# Nanobody mutations against ribosomal protein bS6

The target was small ribosomal subunit protein bS6 from Aquificota.

Target sequence: MRYYELVFVLKPTLTEEEISSKVESVQSLITSNGGEIYNFEKWGRKELAYPIQNFNSGYYFIINFKTENYELPSKLEYNLRLDEDVIRFLAFKTKPPKKEEVKEETSAEKVEAAE

Starting nanobody, numbered sequentially like the target: QVKLQESGGGLVQPGESLTLSCAVSVRLNSKNELGWYRQAPGKQREMVASIVDGIPTSYLDSVKGRFTVSRDNTKNTVKLQMNSLKPEDTAIYYCNALIVARRVLYDYWGQGTQVTVSS

Predicted complex (target, then binder):
Amino acid sequence: MRYYELVFVLKPTLTEEEISSKVESVQSLITSNGGEIYNFEKWGRKELAYPIQNFNSGYYFIINFKTENYELPSKLEYNLRLDEDVIRFLAFKTKPPKKEEVKEETSAEKVEAAE
Amino acid sequence: QVKLQESGGGLVQPGESLTLSCAVSVRLNSKNELGWYRQAPGKQREMVASIVDGIPTSYLDSVKGRFTVSRDNTKNTVKLQMNSLKPEDTAIYYCNALIVARRVLYDYWGQGTQVTVSS
Repeated sequence: MRYYELVFVLKPTLTEEEISSKVESVQSLITSNGGEIYNFEKWGRKELAYPIQNFNSGYYFIINFKTENYELPSKLEYNLRLDEDVIRFLAFKTKPPKKEEVKEETSAEKVEAAE
Repeated sequence: QVKLQESGGGLVQPGESLTLSCAVSVRLNSKNELGWYRQAPGKQREMVASIVDGIPTSYLDSVKGRFTVSRDNTKNTVKLQMNSLKPEDTAIYYCNALIVARRVLYDYWGQGTQVTVSS
């Protein structure tokens, strides 16, 4: 089992509907190829510290997934690289999250809520 | 600021080999994607090879089996070994580093080095 984080950035010119469709497409690519998504974050539109040729901002998304298919990151990379609406992306290996160390998603009932 | 400097380009005959090298001004780690792109006259820039620790190396289909990318984190270098060169490999080759800091992506490019394979 390996754990990964994908950071990807969409064109700032996309509509909300186009963004939702693209995000679903990326999520489906992961899940259809043996990935299990366990975290998804929308960071909204951010200015790029170093503008890419066409754009100086973009919509940032983070997906954390785990998989036994060790070719999944390469397939993800191949598809995102061909997608004109994805202006940046990077997938990299990460450590398991603390919840995974505890084995199930929790039972003891929301340990964080005890804070 | 991250700086990348390519070297090793030149003019060669078909079937010959070249090794491109890229010096990176920051310490390399497992969250850096390093790679080589190329741009031929009248064409768009395309990825040739990409390497991230712990993920299988990616190659452009037309160079698979002929080109090999490698990285040396102790020397902060990325190399592209290009074997069996063909005229269609003629292009400016760019080194690229994609760095993650606090989940933000920072993209850095070298100035490029010309590779010409005569016909």

All structures and binding outcomes described here were predicted by computation, and none was measured.

## CDR3 and the target's strands

The first candidate combined G54A and P56V in the nanobody's CDR2 with L105P in CDR3, and it was expected to hurt binding relative to the starting design. G54 had only grazed the target's R2 and Y4, while the backbone of P56 had hydrogen-bonded to target S74. L105 had done much more, resting against the target's V7, R88, F89 and L90 and making backbone hydrogen bonds to Y60 and R88.

The mutant could not be placed reliably on the target, so its contacts were unknown. Proline lacks a backbone NH and restricts the shape of a loop, which made L105P a plausible cause, though either CDR2 mutation could have contributed. The starting design remained the running best.

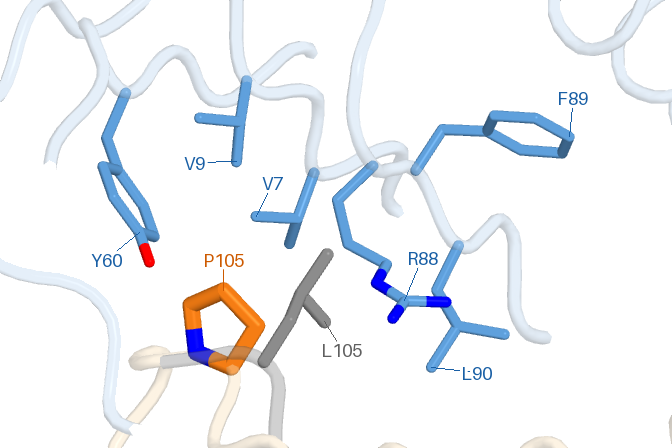
Nanobody mutation L105P near target V7, Y60, R88, F89 and L90, with the old side chain in gray, the new one in orange and target residues in blue. In every panel, a dashed line is a polar contact in that particular model; the text follows the consensus of the predictions, so the two can differ.

The next candidate carried R103V, L105A and D107E, all in CDR3, and the predicted effect was strongly negative. R103 had formed salt bridges with the target's E5 and E41 and lain against its W43 and I62, whereas D107 had only brushed target Y50 and R88. No dependable binding mode emerged for the mutant. Valine cannot form a salt bridge, and alanine fills far less space than leucine, so two anchors may have been weakened at once.

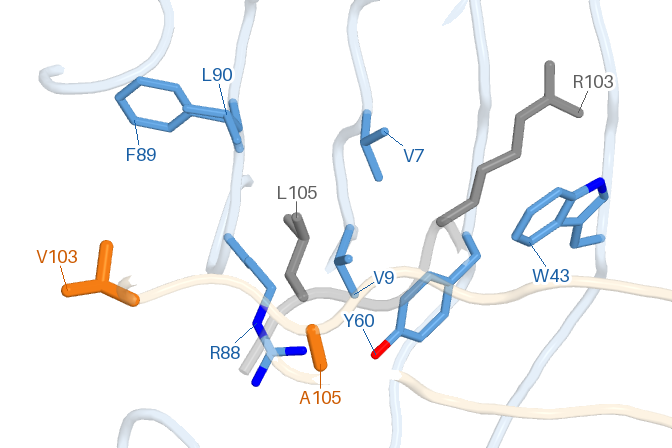
Nanobody mutations L105A and R103V, with target V7, W43, Y60, R88 and L90 among the residues drawn.

L98H, V100M and L105N, also in CDR3, were together heavily disfavored by the calculation. The nanobody's L98 had contacted target L90, and V100 had contacted both L90 and F92. With L105, they had covered a largely nonpolar patch on the target's strands. The mutant's position was again uncertain. Burying polar histidine and asparagine side chains costs them their hydrogen bonds to water, a reasonable explanation here, but the three mutations could not be judged separately.

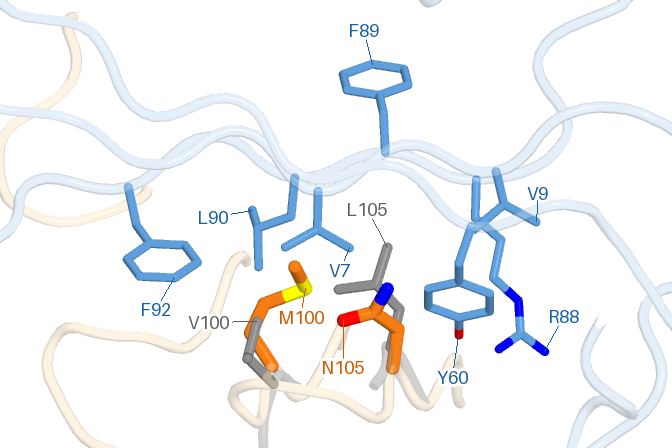
L105N and V100M, with the variant laid onto the earlier design's pose, near target V7, Y60, R88, L90 and F92.

V104G, made alone in CDR3, was expected to hurt. V104 had made only marginal contact with target Y60, yet the glycine variant had no trustworthy placement, so lost contact explained little. Glycine lets a backbone adopt many more conformations, and it may have loosened the loop between R103 and L105. The starting design was still the running best.

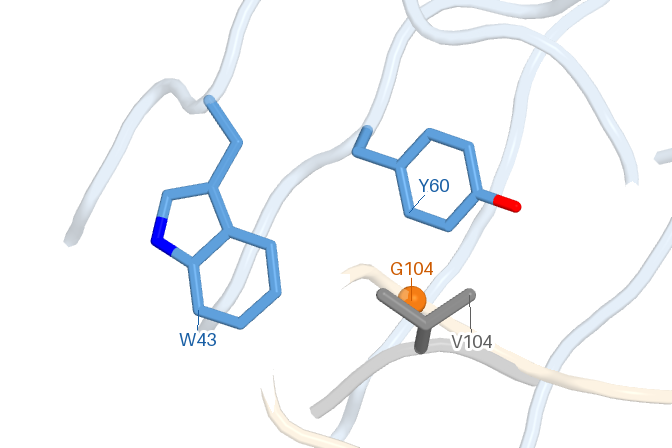
Nanobody mutation V104G beside target W43 and Y60.

## CDR1, CDR2 and their neighbors at the interface

A candidate with E33K in CDR1, T57A in CDR2 and V104Q in CDR3 was favored by the calculation. E33 had formed a salt bridge with target R81, but it had also sat close to the like charge of target E77. K33 instead paired with E77, hydrogen-bonded to the backbone of target F89 and kept the contact with L90. Q104 gained a hydrogen bond to the backbone of target E47, where valine had offered no polar group. Position 57 had no lasting target contact as either residue.

Relief of charge repulsion and the new hydrogen bonds could each have helped, although no mutation was isolated. All three were carried forward in the new running best.

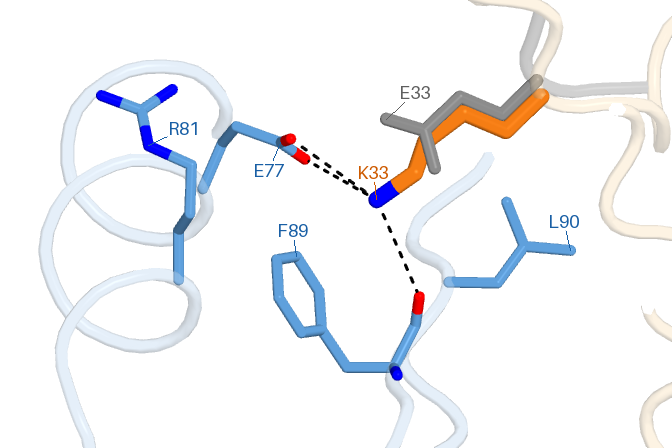
Nanobody mutation E33K with target E77, R81, F89 and L90.

For N32I in CDR1 combined with V52S and D53S in CDR2, the predicted effect was sharply negative. Neither N32 nor D53 had been in steady contact with the target, while V52 had leaned on target F92. The mutant could not be positioned with confidence. Losing that nonpolar contact was one possible cause, and a change in loop shape from the other mutations was another. None was kept.

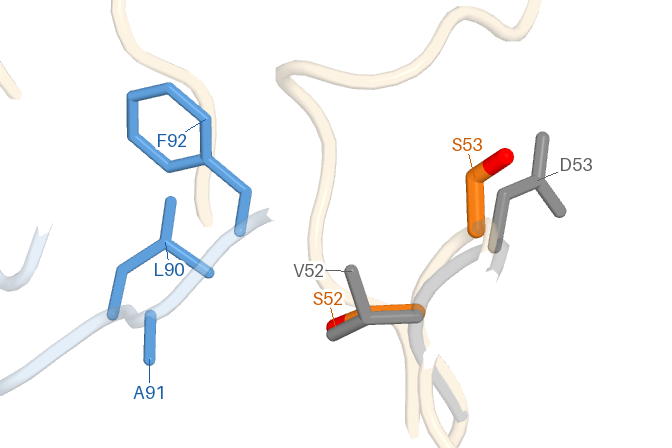
V52S and D53S, with the variant laid onto the earlier design's pose, near target L90, A91 and F92.

The following candidate joined I55D and Y59W around CDR2 with D107E in CDR3, and it was expected to hurt binding. I55 had nestled against the target's Y4 and P73. D55 still touched Y4, hydrogen-bonded to it and formed a salt bridge with target R2, but it no longer contacted P73. W59 lost the faint contact that Y59 had made with target R81. E107 preserved the salt bridge that D107 made with target R88 in the running best, and also lay against that residue.

Elsewhere, the nanobody's L105 lost its backbone hydrogen bond to target Y60. The new polar contacts apparently did not make up for the losses, perhaps because aspartate is costly to remove from water. The running best was unchanged.

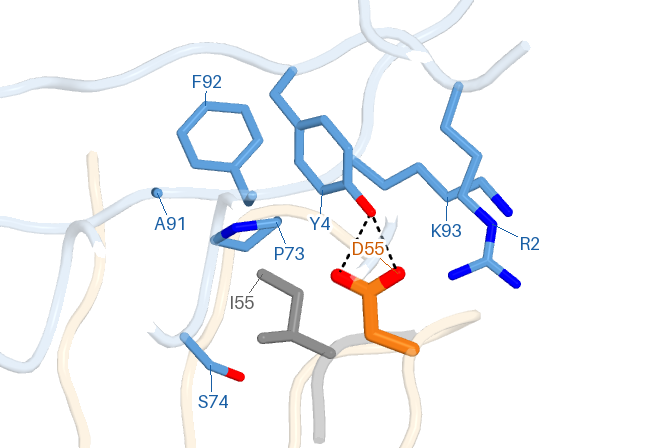
Nanobody mutation I55D with target R2, Y4, P73, S74 and A91 among the residues drawn.

K31R in CDR1, together with L98I and L105P in CDR3, was strongly disfavored by the calculation. In the running best, K31 touched target F92 and L98 touched target R88. L105 sat among the target's V7, Y60, R88, F89 and L90, with a backbone hydrogen bond to Y60. As with the earlier proline at 105, no reliable complex was obtained. The other two mutations were chemically conservative, so proline was the likeliest cause, though an unproven one.

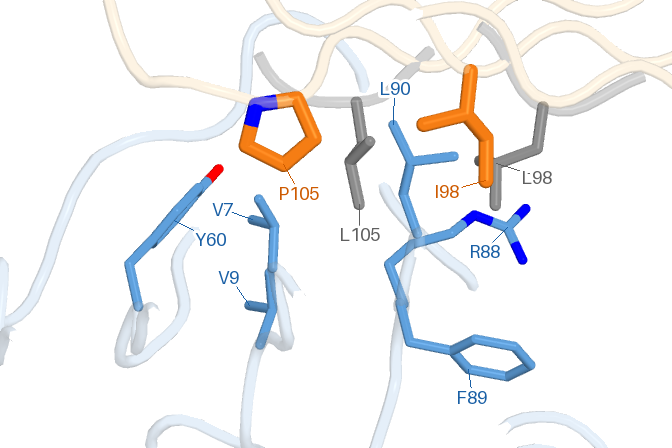
Nanobody mutations L105P and L98I near target V7, Y60, R88, F89 and L90.

V52S by itself was expected to hurt a great deal. It replaced the CDR2 valine that contacted target F92 with a smaller, polar side chain, and the nanobody's placement became uncertain. In this sequence, with aspartate next door at 53, serine apparently offered nothing to replace the nonpolar contact. Valine stayed in the running best.

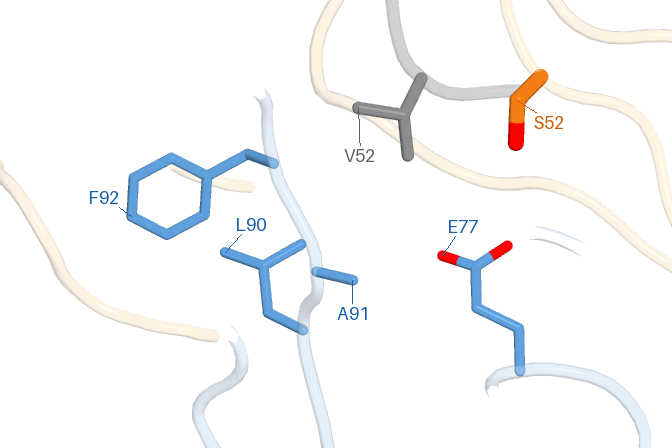
Nanobody mutation V52S with target E77, L90, A91 and F92.

## Side chains facing target V7, Y50 and F92

The single CDR3 mutation L105I had a negative predicted effect. Isoleucine kept contact with the target's V7 and R88 but lost Y60, F89 and L90, along with the backbone hydrogen bond to Y60. The two side chains are equal in size and similarly nonpolar, but isoleucine branches closer to the backbone. The site therefore seemed to depend on leucine's shape as well as its hydrophobicity, and leucine was retained.

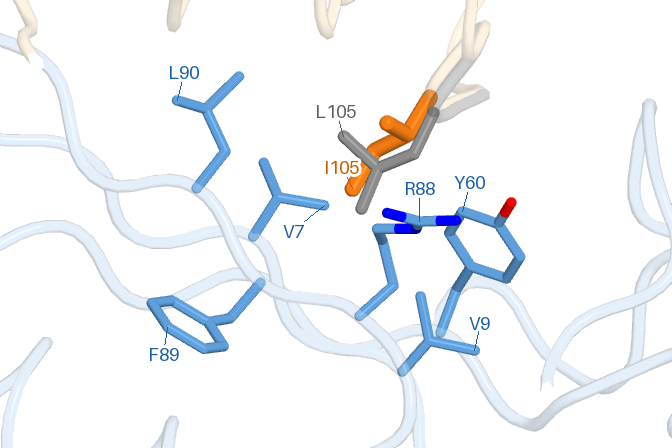
Nanobody mutation L105I among target V7, V9, Y60, R88, F89 and L90.

K31R, now made alone, was predicted to leave binding essentially unchanged. Arginine lay against target F92 as lysine had, and elsewhere the nanobody's S58 gained a hydrogen bond to target R81. Either long, positively charged side chain seemed able to serve at this CDR1 position. The running best kept its lysine, and the result suggested that K31R had not driven the loss seen with L98I and L105P.

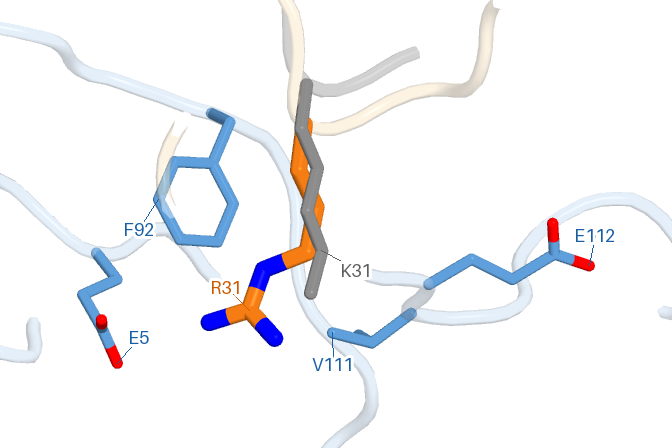
Nanobody mutation K31R with target E5, F92, V111 and E112.

The calculation heavily disfavored Y108P, at the end of CDR3. Y108 had rested against Y50 in a loop of the target, and the proline variant gave no credible pose. Proline removed an aromatic ring and also constrained the backbone at the base of CDR3. Either effect could have mattered, and the mutation was dropped.

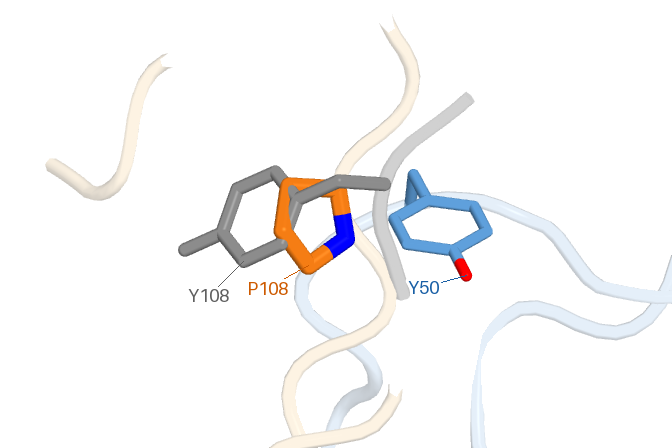
Nanobody mutation Y108P beside target Y50.

V100L, another single CDR3 mutation, was expected to help substantially. Valine had contacted the target's L90 and F92, whereas leucine kept F92 and reached V7 in place of L90. Leucine is longer by one carbon, and that extra reach probably let it fill the nonpolar surface between the target's strands more snugly. Because nothing else was mutated, the predicted gain belonged to V100L, and this candidate became the running best.

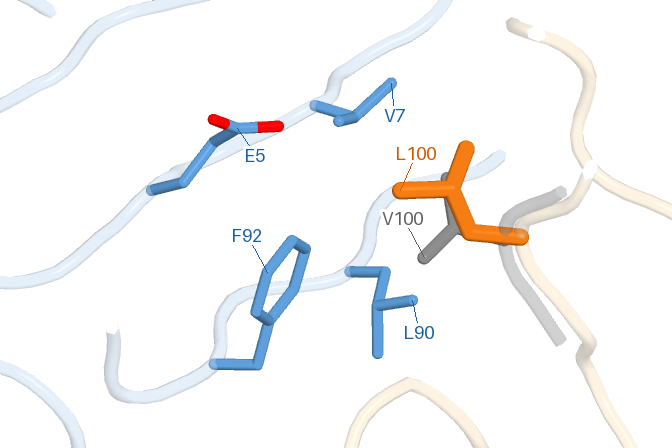
Nanobody mutation V100L with target E5, V7, L90 and F92.

## The target strand from L90 to K93 and its surroundings

The next candidate brought together K31R in CDR1 with V52S and D53R in CDR2, and its predicted effect was positive. R31 kept the contact with target F92. S52 gave up valine's contact with F92 but hydrogen-bonded to the backbone of target A91. Where D53 had made no steady contact, R53 lay along target K93 and formed a backbone-to-backbone hydrogen bond with it.

Other contacts changed too. The nanobody's L100 gained target W43, and D107 gained target Y50. Meanwhile K33 lost its salt bridge to target E77, and L105 and Y108 lost contact with target F89 and Y50, respectively.

In earlier backgrounds, V52S alone had been strongly disfavored and K31R alone had been neutral. One inference was that R53 helped seat CDR2 along the target's strand, where serine could find a hydrogen-bond partner. However, D53R was not tested alone, and L100 was now present as well. All three mutations entered the running best.

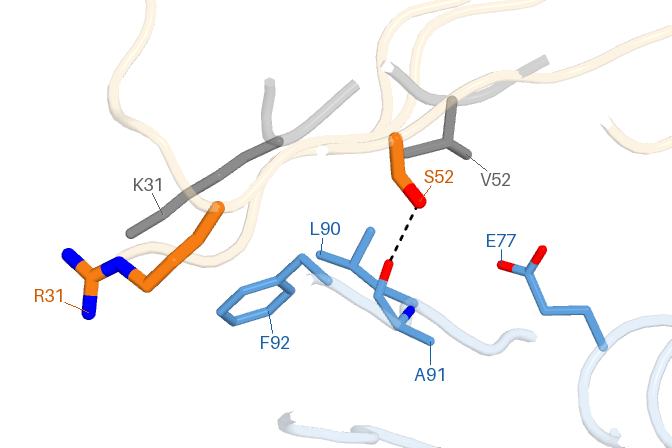
Nanobody mutations V52S and K31R with target E77, L90, A91 and F92.

S52V and R53E in CDR2, with Q104G in CDR3, were expected to hurt severely. V52 returned to target F92 but lost the hydrogen bond to A91, and E53 had no lasting contact with the target. G104 lost the hydrogen bond to target E47 and only skimmed Y60. The whole nanobody shifted, separating its I55 from target A91 and its L100 from target W43, and breaking the salt bridge from R103 to target E41.

K33 regained its salt bridge with target E77, and L105 and D107 picked up contacts with target F89 and R88, but these evidently did not compensate. Lost backbone hydrogen bonds and a more flexible CDR3 could both have contributed. The running best stood.

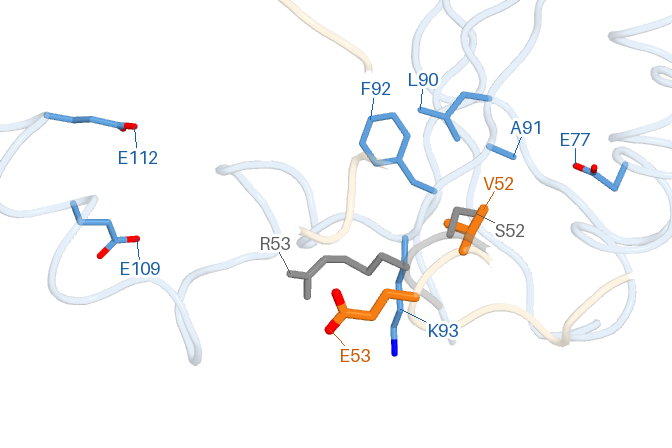
Nanobody mutations S52V and R53E, with target E77, A91, F92 and K93 among the residues drawn.

L100N in CDR3 had a large negative predicted effect. Leucine had fitted against the target's V7, W43 and F92, while asparagine made only glancing contact with E5, V7 and L90. The nanobody's L105 also lost its backbone hydrogen bond to target Y60. Asparagine resembles leucine in outline but is polar, which suggested that this position needed nonpolar character as well as reach. The mutation was not kept.

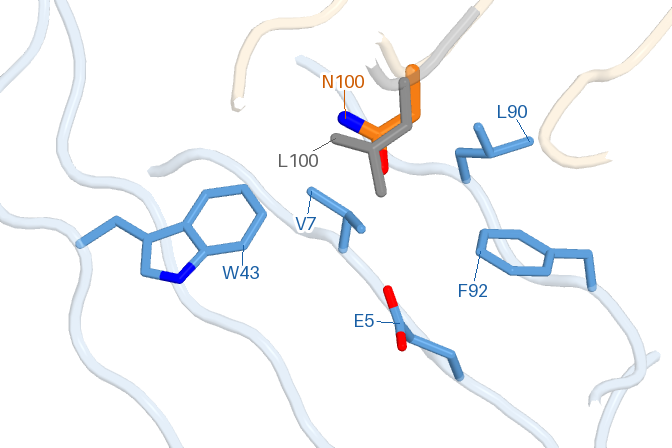
Nanobody mutation L100N with target E5, V7, W43, L90 and F92.

## The resulting nanobody and what bS6 favors

The best design overall carried K31R, E33K, V52S, D53R, T57A, V100L and V104Q. The calculation favored it strongly over the starting design, and its interface was modelled with confidence.

Final sequence: QVKLQESGGGLVQPGESLTLSCAVSVRLNSRNKLGWYRQAPGKQREMVASISRGIPASYLDSVKGRFTVSRDNTKNTVKLQMNSLKPEDTAIYYCNALILARRQLYDYWGQGTQVTVSS

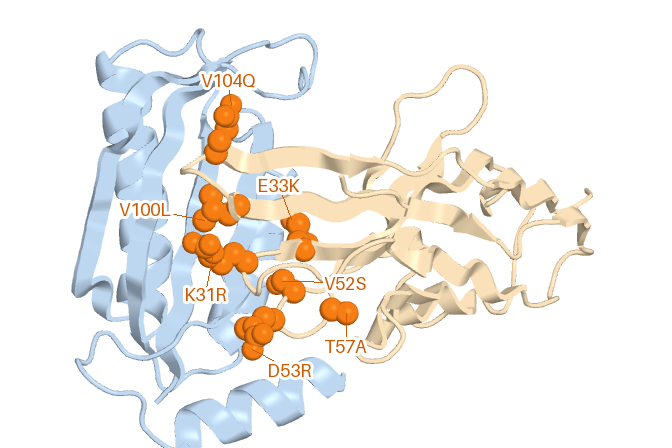
The whole final complex, with the target in pale blue, the nanobody in pale orange and side chains that differ from the start as orange spheres.

Above all, the predictions favor leucine at nanobody positions 100 and 105. L100 covers the target's V7, W43 and F92, while L105 meets V7, Y60, R88 and L90 and hydrogen-bonds to Y60 through its backbone. Single mutations support both choices. Nonpolar I55 against target Y4 and P73 also appears useful, though it was changed only in combination.

Around this core, the favored design places R103 by target E41 and D107 by target R88, and it hydrogen-bonds to the target's backbone through K33, S52, R53 and Q104. Most of these were judged in groups, and serine at 52 was favored only alongside R31, R53 and L100. Position 31 appears to accept lysine or arginine.

The predictions argue against a polar residue at 100, replacing leucine at 105, glycine at 104, proline at 108 and V52S on its own. They also caution against adding salt bridges at the expense of nonpolar fit or backbone hydrogen bonds, since candidates that made this trade were disfavored.